The target is SH1215, a putative universal stress protein from Styela clava, and the sequence shown may be just one domain of it. The site is one of its strands, together with the helices and loops on either side.

Target sequence: MAEYTELENQEEDGGLRIMVCVDGSNHADAAFDFYVGNFHRPENRVIFIHVANLIMPSNIYTGGMGVMIPSGPSQDDVQKERKRVKELKEKYHEKCMQMGVKKHEFVAFMEGDHGLGATIVDAAKKRSVNTIVCGCRGLGAIRRTILGSVSDYVLHHSHVPTLICPKKSRN

Starting binder, a 77-residue minibinder: DENINVALLAMQVGDKPHLLLVIIKGNKIKEYSASDDKEGAEEIIEALKELIKERPSYKKVLEMFLNGVKNIKKKIQ

Modelled complex:
Amino acid sequence: MAEYTELENQEEDGGLRIMVCVDGSNHADAAFDFYVGNFHRPENRVIFIHVANLIMPSNIYTGGMGVMIPSGPSQDDVQKERKRVKELKEKYHEKCMQMGVKKHEFVAFMEGDHGLGATIVDAAKKRSVNTIVCGCRGLGAIRRTILGSVSDYVLHHSHVPTLICPKKSRN
Amino acid sequence: DENINVALLAMQVGDKPHLLLVIIKGNKIKEYSASDDKEGAEEIIEALKELIKERPSYKKVLEMFLNGVKNIKKKIQ
């Protein structure tokens, strides 16, 4: 009865939980496409994570003195970010449908106080993911420059293996 | 033992796959690369097999990485 149905569901839900970090860039798109083309299995669940940033660069000004008092995000800023997140969610849903990735979900967070890398690692723990998939700008100096700073943080502080799909060059 | 961190970097440039496996054990870093190269891909496969033995908690994910590298290796030439 319910016992049999739950055992069946647990066996079918034995796939890996794959976290894919997305920000709307071609790097994130390439990372997801490469994951699907080479690693994905139908039983895996893709969990898209987007870390949103509502902190606008605010100038501090006092009239003509060039100093702007920070005021936090406006209602317009909040609506722009919500629209961007909605568009990103819709984009990856469509990619999944086109590529046959039926098990997927999308989660957006605000960046935490300890930076982007820490936010990603915390999200991975909270969602019990088995691996993190992310992009970066290149292969050349993965461990030598700030260019891999988020990927470097995730590699050193994540307790799960990471798949990194850099975008190096075009055909 | 608990200080094993792993990244597989994998990309396609045109028809040519590029792979880099990075393994960090404490302060020691080991790298394996393959640039459209079957022998390099095979070295990555062997390193992943050894890593599965060393860190069983990663087994399912590392098997996925291993199978992915095998798929990529078949596409070389």

All structures and effects described here come from computation, and none is measured in an experiment. Every mutation is in the binder, and each mutant is built on the running best and compared with it.

Binder Val13, in the first strand, only grazes target Lys168, Ser169 and Asn171, while Lys60, in the second helix, rests on target Leu16. Which way does predicted affinity move with Val13Asp and Lys60Tyr? Upward, and this mutant becomes the running best. Asp13 forms a salt bridge with target Lys168, whereas Tyr60 hardly reaches Leu16. The charge pair may help, but neither mutation is tested alone.

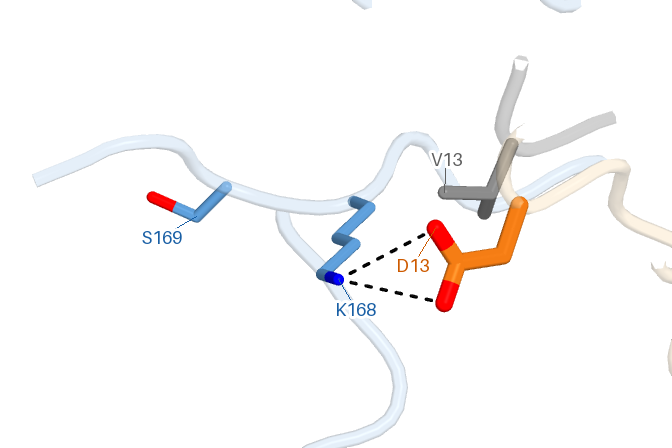
Val13Asp beside target Lys168 and Ser169, with the old side chain gray, the new one orange and target residues blue. Only one of the repeated predictions is pictured each time, with dashes for its possible hydrogen bonds; the text follows the consensus of the predictions, so the two can differ.

In the binder's second helix, Val61 touches target Leu16, Asn130, Thr131 and Pro161, and Phe65 covers target Pro161, Thr162 and Leu163. Do Val61Met and Phe65Ile damage the interface? Yes, predicted binding suffers badly, so both are dropped. Met61 loses Thr131, and Ile65 merely brushes target Phe39 and Pro161. A shorter, branched side chain probably cannot fill the ring's space, though Met61 may share the blame.

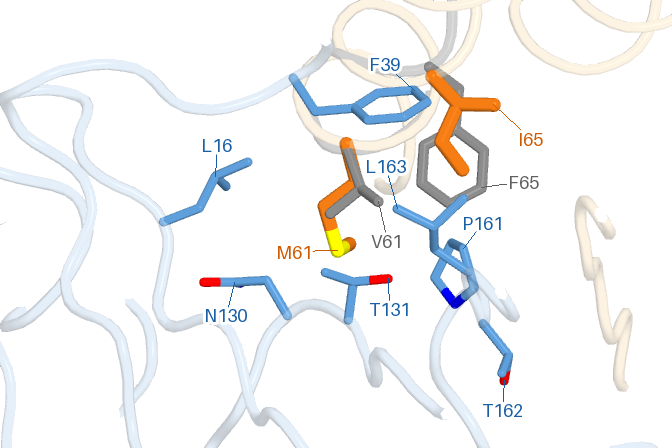
Val61Met and Phe65Ile with target Leu16, Phe39, Asn130, Thr131 and Pro161 to Leu163.

Binder Leu8 lies against target Phe39 and Leu163, its backbone hydrogen-bonded to target Thr162 and Ile164. Val22, in the second strand, skims target Ile146. What happens to binding if we introduce Leu8His and Val22Phe? It is predicted to fall sharply, and the mutant is discarded. The binder shifts, with His8 turning to target Leu155 and Thr162 and Phe22 meeting target Ile142 and Ile146. The backbone bonds to Ile164 disappear, suggesting that a polar ring at position 8 upsets the pairing of the strands.

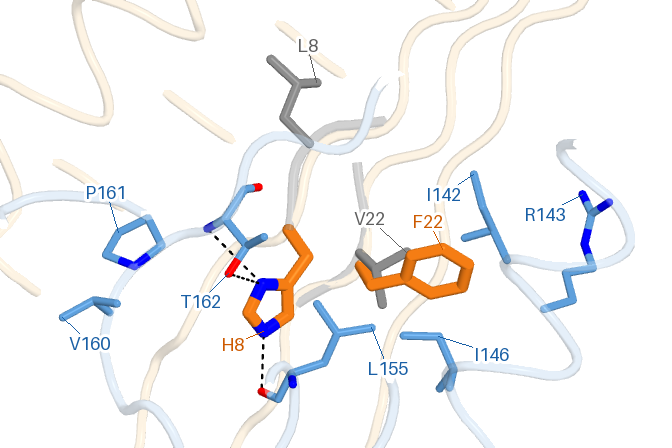
Leu8His and Val22Phe with target Ile142, Arg143, Ile146, Leu155 and Val160 to Thr162.

Binder Ala7 sits against target Leu155, and Gly68, in the second helix, lightly touches target Asn38 and Phe39. How would a version differing only by Ala7Arg and Gly68Val compare? Its predicted affinity is far lower, and the running best stands. No reliable bound arrangement emerges, so there are no new contacts to read. Both mutations add bulk near the target, making crowding a plausible cause.

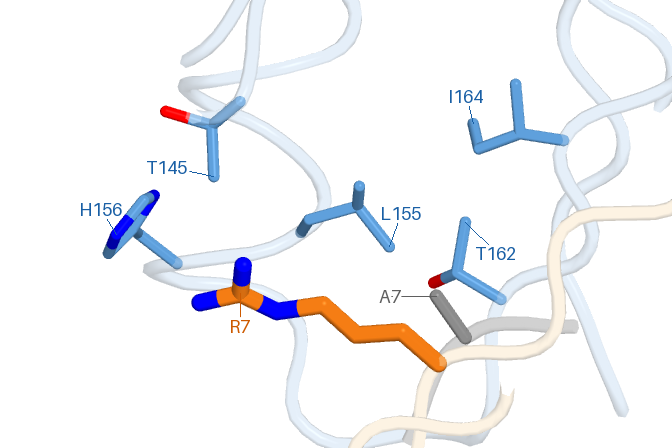
Ala7Arg with target Thr145, Leu155, His156, Thr162 and Ile164.

Binder Leu9 contacts target Leu147 and Ile164, and Phe65 still covers target Pro161 to Leu163. With Leu9Met and Phe65Arg, is binding tightened or loosened? Greatly loosened, by the prediction, so neither is kept. The binder cannot be placed with confidence. Arginine would bring a charge onto a largely nonpolar patch, which is probably costly.

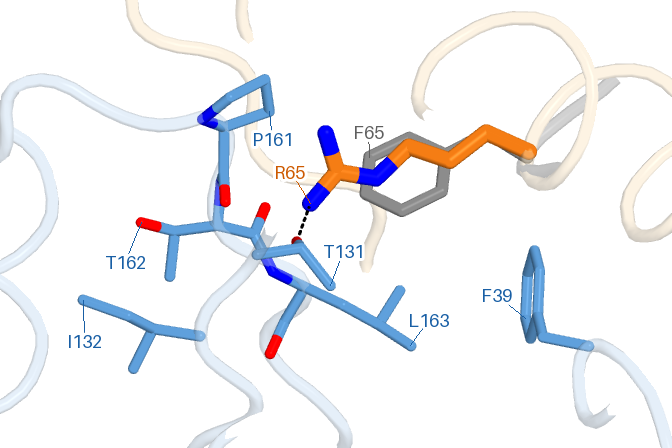
Phe65Arg with target Phe39, Thr131, Ile132 and Pro161 to Leu163.

Binder Val6 makes a backbone hydrogen bond with target Thr162, and Ala7 touches target Leu155. True or false: the mutant with Val6Ile and Ala7Gly outperforms the running best? True in the prediction, and it takes over as the running best. Ile6 keeps the bond and reaches target Pro161, while Gly7 makes only faint contact with Leu155 and Thr162. In the second strand, binder His18 and Val22 pick up target Ile142 and Arg144, respectively. More nonpolar surface at 6 and less bulk at 7 may together let the binder settle better.

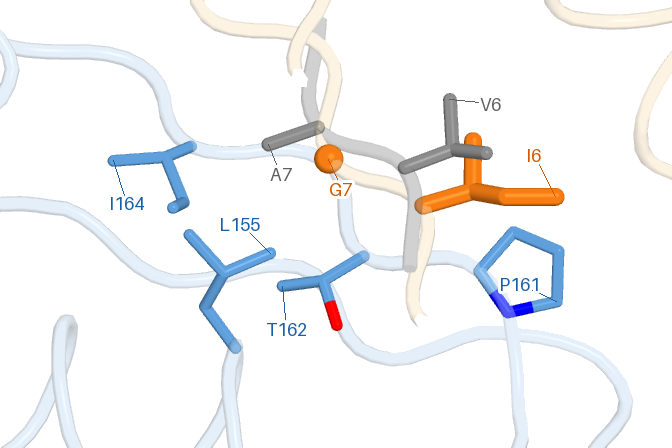
Val6Ile and Ala7Gly with target Leu155, Pro161, Thr162 and Ile164.

Binder Leu9 now touches target Ile142, Leu147 and Ile164, and Tyr60 leans on target Leu7. Which way does predicted affinity move with Leu9Met and Tyr60Phe? It stays about level, and the running best is unchanged. Met9 keeps leucine's partners and adds target Arg144, while Phe60 moves to target Gln10. Both swaps are conservative and seem tolerated, which points to Phe65Arg as the trouble in the earlier pairing with Leu9Met.

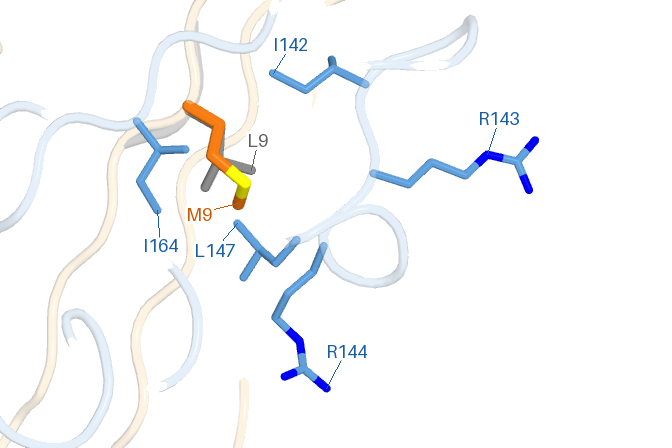
Leu9Met with target Ile142 to Arg144, Leu147 and Ile164.

Binder Gly7 skims target Leu155 and Thr162, and Tyr60 contacts target Leu7. Do Gly7His and Tyr60Lys harm the interface? Yes, binding is expected to suffer, and both are set aside. His7 hydrogen-bonds to Thr162, and Lys60 bonds to the backbone of target Gly14 and touches target Leu16. However, binder Leu9 loses target Leu147, and binder His18 and Leu20 lose target Ile142. The new bonds apparently do not repay the lost packing.

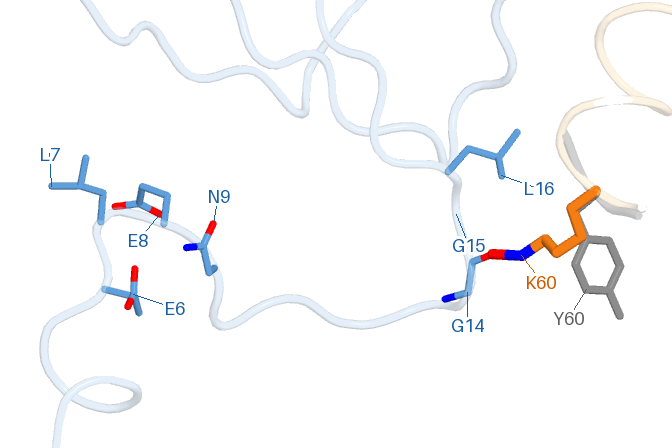
Tyr60Lys with target Glu6 to Asn9 and Gly14 to Leu16.

Binder Ile6 rests on target Pro161, and Leu19, in the second strand, grazes target Ile142. What happens to binding on introducing Ile6Glu and Leu19Tyr? Predicted binding drops steeply, so the mutant is rejected. Glu6 keeps the backbone bond to target Thr162 but leaves Pro161, and Tyr19 only brushes target Phe34. Binder Leu9 and Met11 also lose Ile142. Glutamate probably suits both the strand and the proline surface less well than valine or isoleucine.

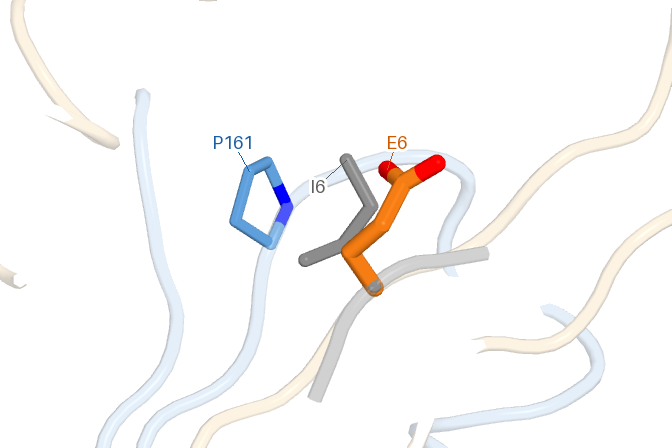
Ile6Glu with target Pro161.

Binder Ala10 touches target Phe34 and bonds through its backbone to target Ile164, while Asp13 by now scarcely contacts target Lys168. How would a version with Ala10Arg and Asp13Tyr compare? Predicted affinity is roughly unchanged, and the running best stays. Arg10 preserves alanine's contacts and adds target Cys165, and Tyr13 grazes target Ser169. Position 10 seems to have room for a flexible side chain, and the charge at 13 looks dispensable here.

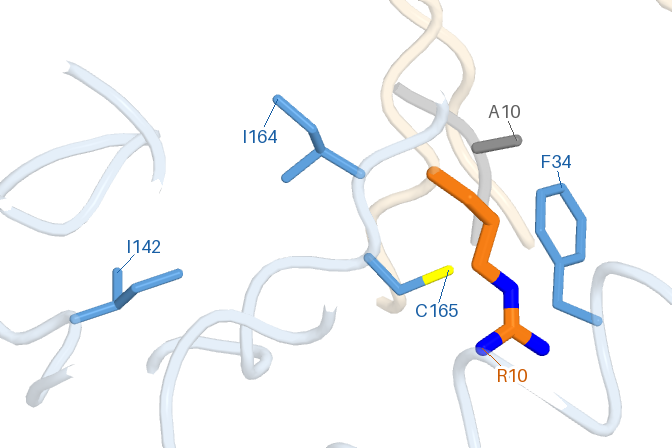
Ala10Arg with target Phe34, Ile142, Ile164 and Cys165.

Binder Asn5 lies against target His156 and hydrogen-bonds to its backbone, and Phe65 covers target Pro161 to Leu163. Do Asn5Tyr and Phe65Gly tighten or loosen binding? They are predicted to loosen it severely and are not carried forward. The modelled complex is too uncertain to interpret. Glycine removes the ring and tends to destabilize helices, so it is a likely culprit, although Tyr5 may contribute.

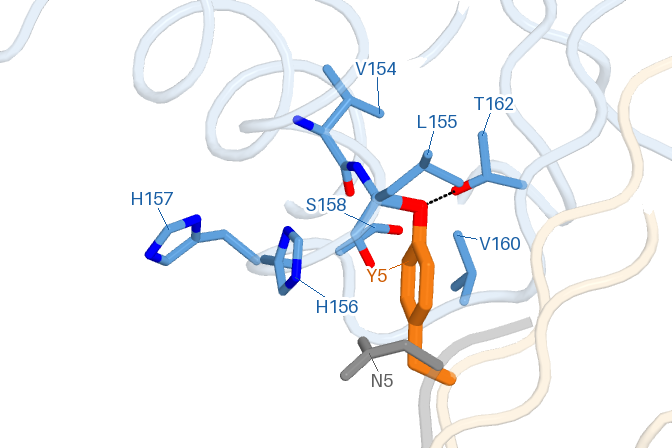
Asn5Tyr with target Val154 to Ser158, Val160 and Thr162.

Binder Ile6 contacts target Pro161, and Met64, in the second helix, reaches among target Leu16, Ile18, Tyr35 and Phe39. True or false: Ile6Leu with Met64Thr beats the running best? False, it is predicted to do much worse and is dropped. Leu6 keeps isoleucine's contacts, but Thr64 retains only Phe39. Short, polar threonine probably leaves this hydrophobic pocket underfilled.

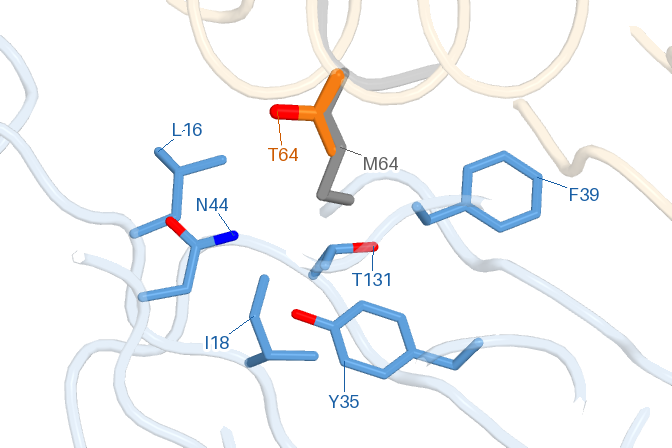
Met64Thr with target Leu16, Ile18, Tyr35, Phe39, Asn44 and Thr131.

Binder Ala10 meets target Phe34 and Ile164, and Val61 nestles against target Asn130, Thr131 and Pro161. Which way does predicted affinity move with Ala10Val and Val61Tyr? Far downward, leaving the running best in place. Val10 keeps alanine's contacts. Tyr61 loses Thr131, touches target Leu16 and bonds to the backbone of target Leu7. The binder shifts, and its Ile6 comes off Pro161. Like methionine earlier, tyrosine may be too large for position 61.

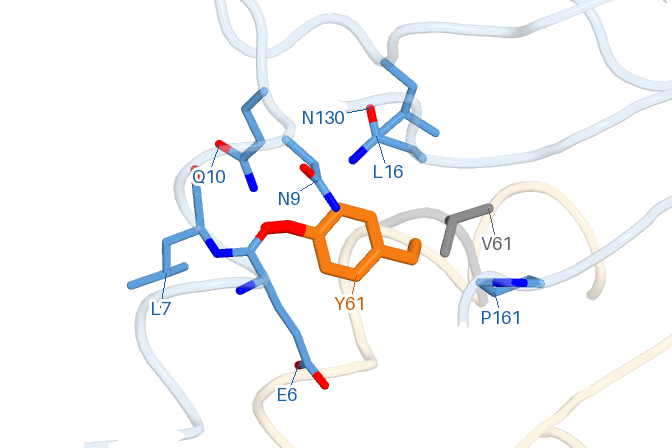
Val61Tyr with target Glu6, Leu7, Asn9, Gln10, Leu16, Asn130 and Pro161.

Binder Gly7 lies close to target Leu155 and Thr162, and Glu31, in the third strand, grazes target Arg144. Do Gly7Trp and Glu31Gln damage the interface? Yes, predicted binding suffers, and neither is adopted. Trp7 presses against target Leu155 and Ile164, while Gln31 has no lasting contact. As with His7, binder Leu9 loses target Leu147 and binder His18 loses target Ile142, suggesting that bulk at 7 pushes these surfaces apart.

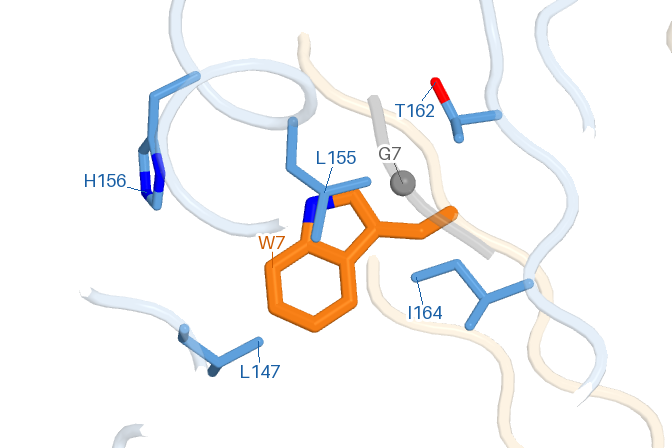
Gly7Trp with target Leu147, Leu155, His156, Thr162 and Ile164.

Binder Leu20, in the second strand, touches target Ile142 and Arg144, and Glu31 brushes the same arginine. What happens to binding with Leu20Val and Glu31Gln? It is predicted to stay about the same, so the running best is retained. Neither new residue contacts the target steadily, and binder Val22 loses Arg144 too. These outer contacts appear to matter little, which makes Trp7 the likelier cause of the previous decline.

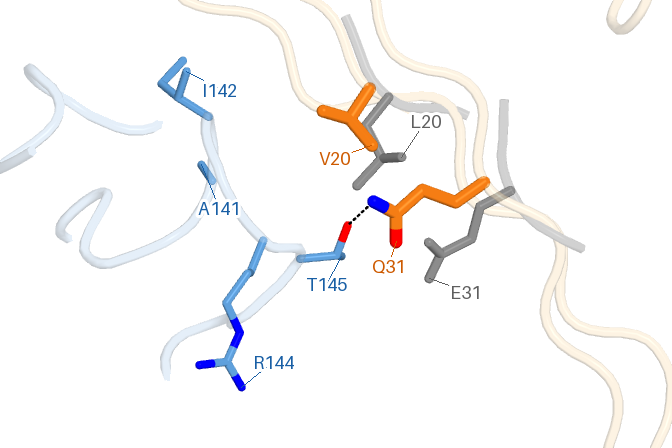
Leu20Val and Glu31Gln with target Ala141, Ile142, Arg144 and Thr145.

The best design overall carries Val6Ile, Ala7Gly, Val13Asp and Lys60Tyr. It is predicted to bind better than the starting binder, with a confidently modelled interface.

Final sequence: DENINIGLLAMQDGDKPHLLLVIIKGNKIKEYSASDDKEGAEEIIEALKELIKERPSYKYVLEMFLNGVKNIKKKIQ

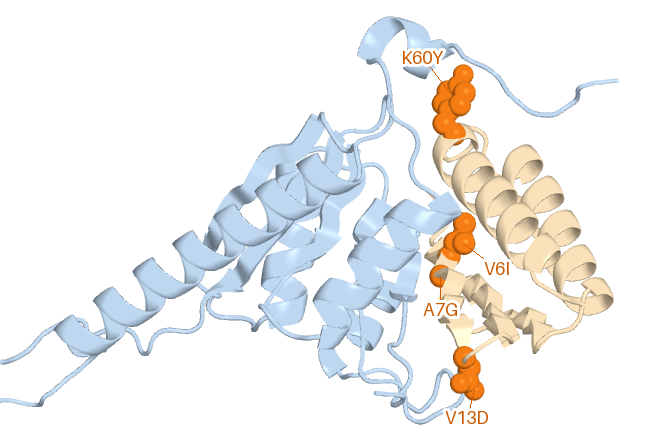
The whole final complex, with the target pale blue, the binder pale orange and the side chains that differ from the start as orange spheres.

For this target, the predictions favor a binder strand whose backbone at positions 6, 8 and 10 pairs with target Thr162 and Ile164. Along that strand they favor isoleucine at 6 against target Pro161, a tiny residue at 7, leucine at 8 against target Phe39 and Leu163, and leucine or methionine at 9. In the helix they favor compact valine at 61, long nonpolar methionine at 64 and the phenylalanine ring at 65. Binder positions 13, 20 and 31 look more forgiving, position 10 accepts arginine, and either tyrosine or phenylalanine serves at 60.

Because the mutations come in pairs, each individual preference is an inference. With that caution, the predictions argue against bulk at 7 or 61, a charged or polar side chain at 6 or 8, shortening 64, and removing the ring at 65.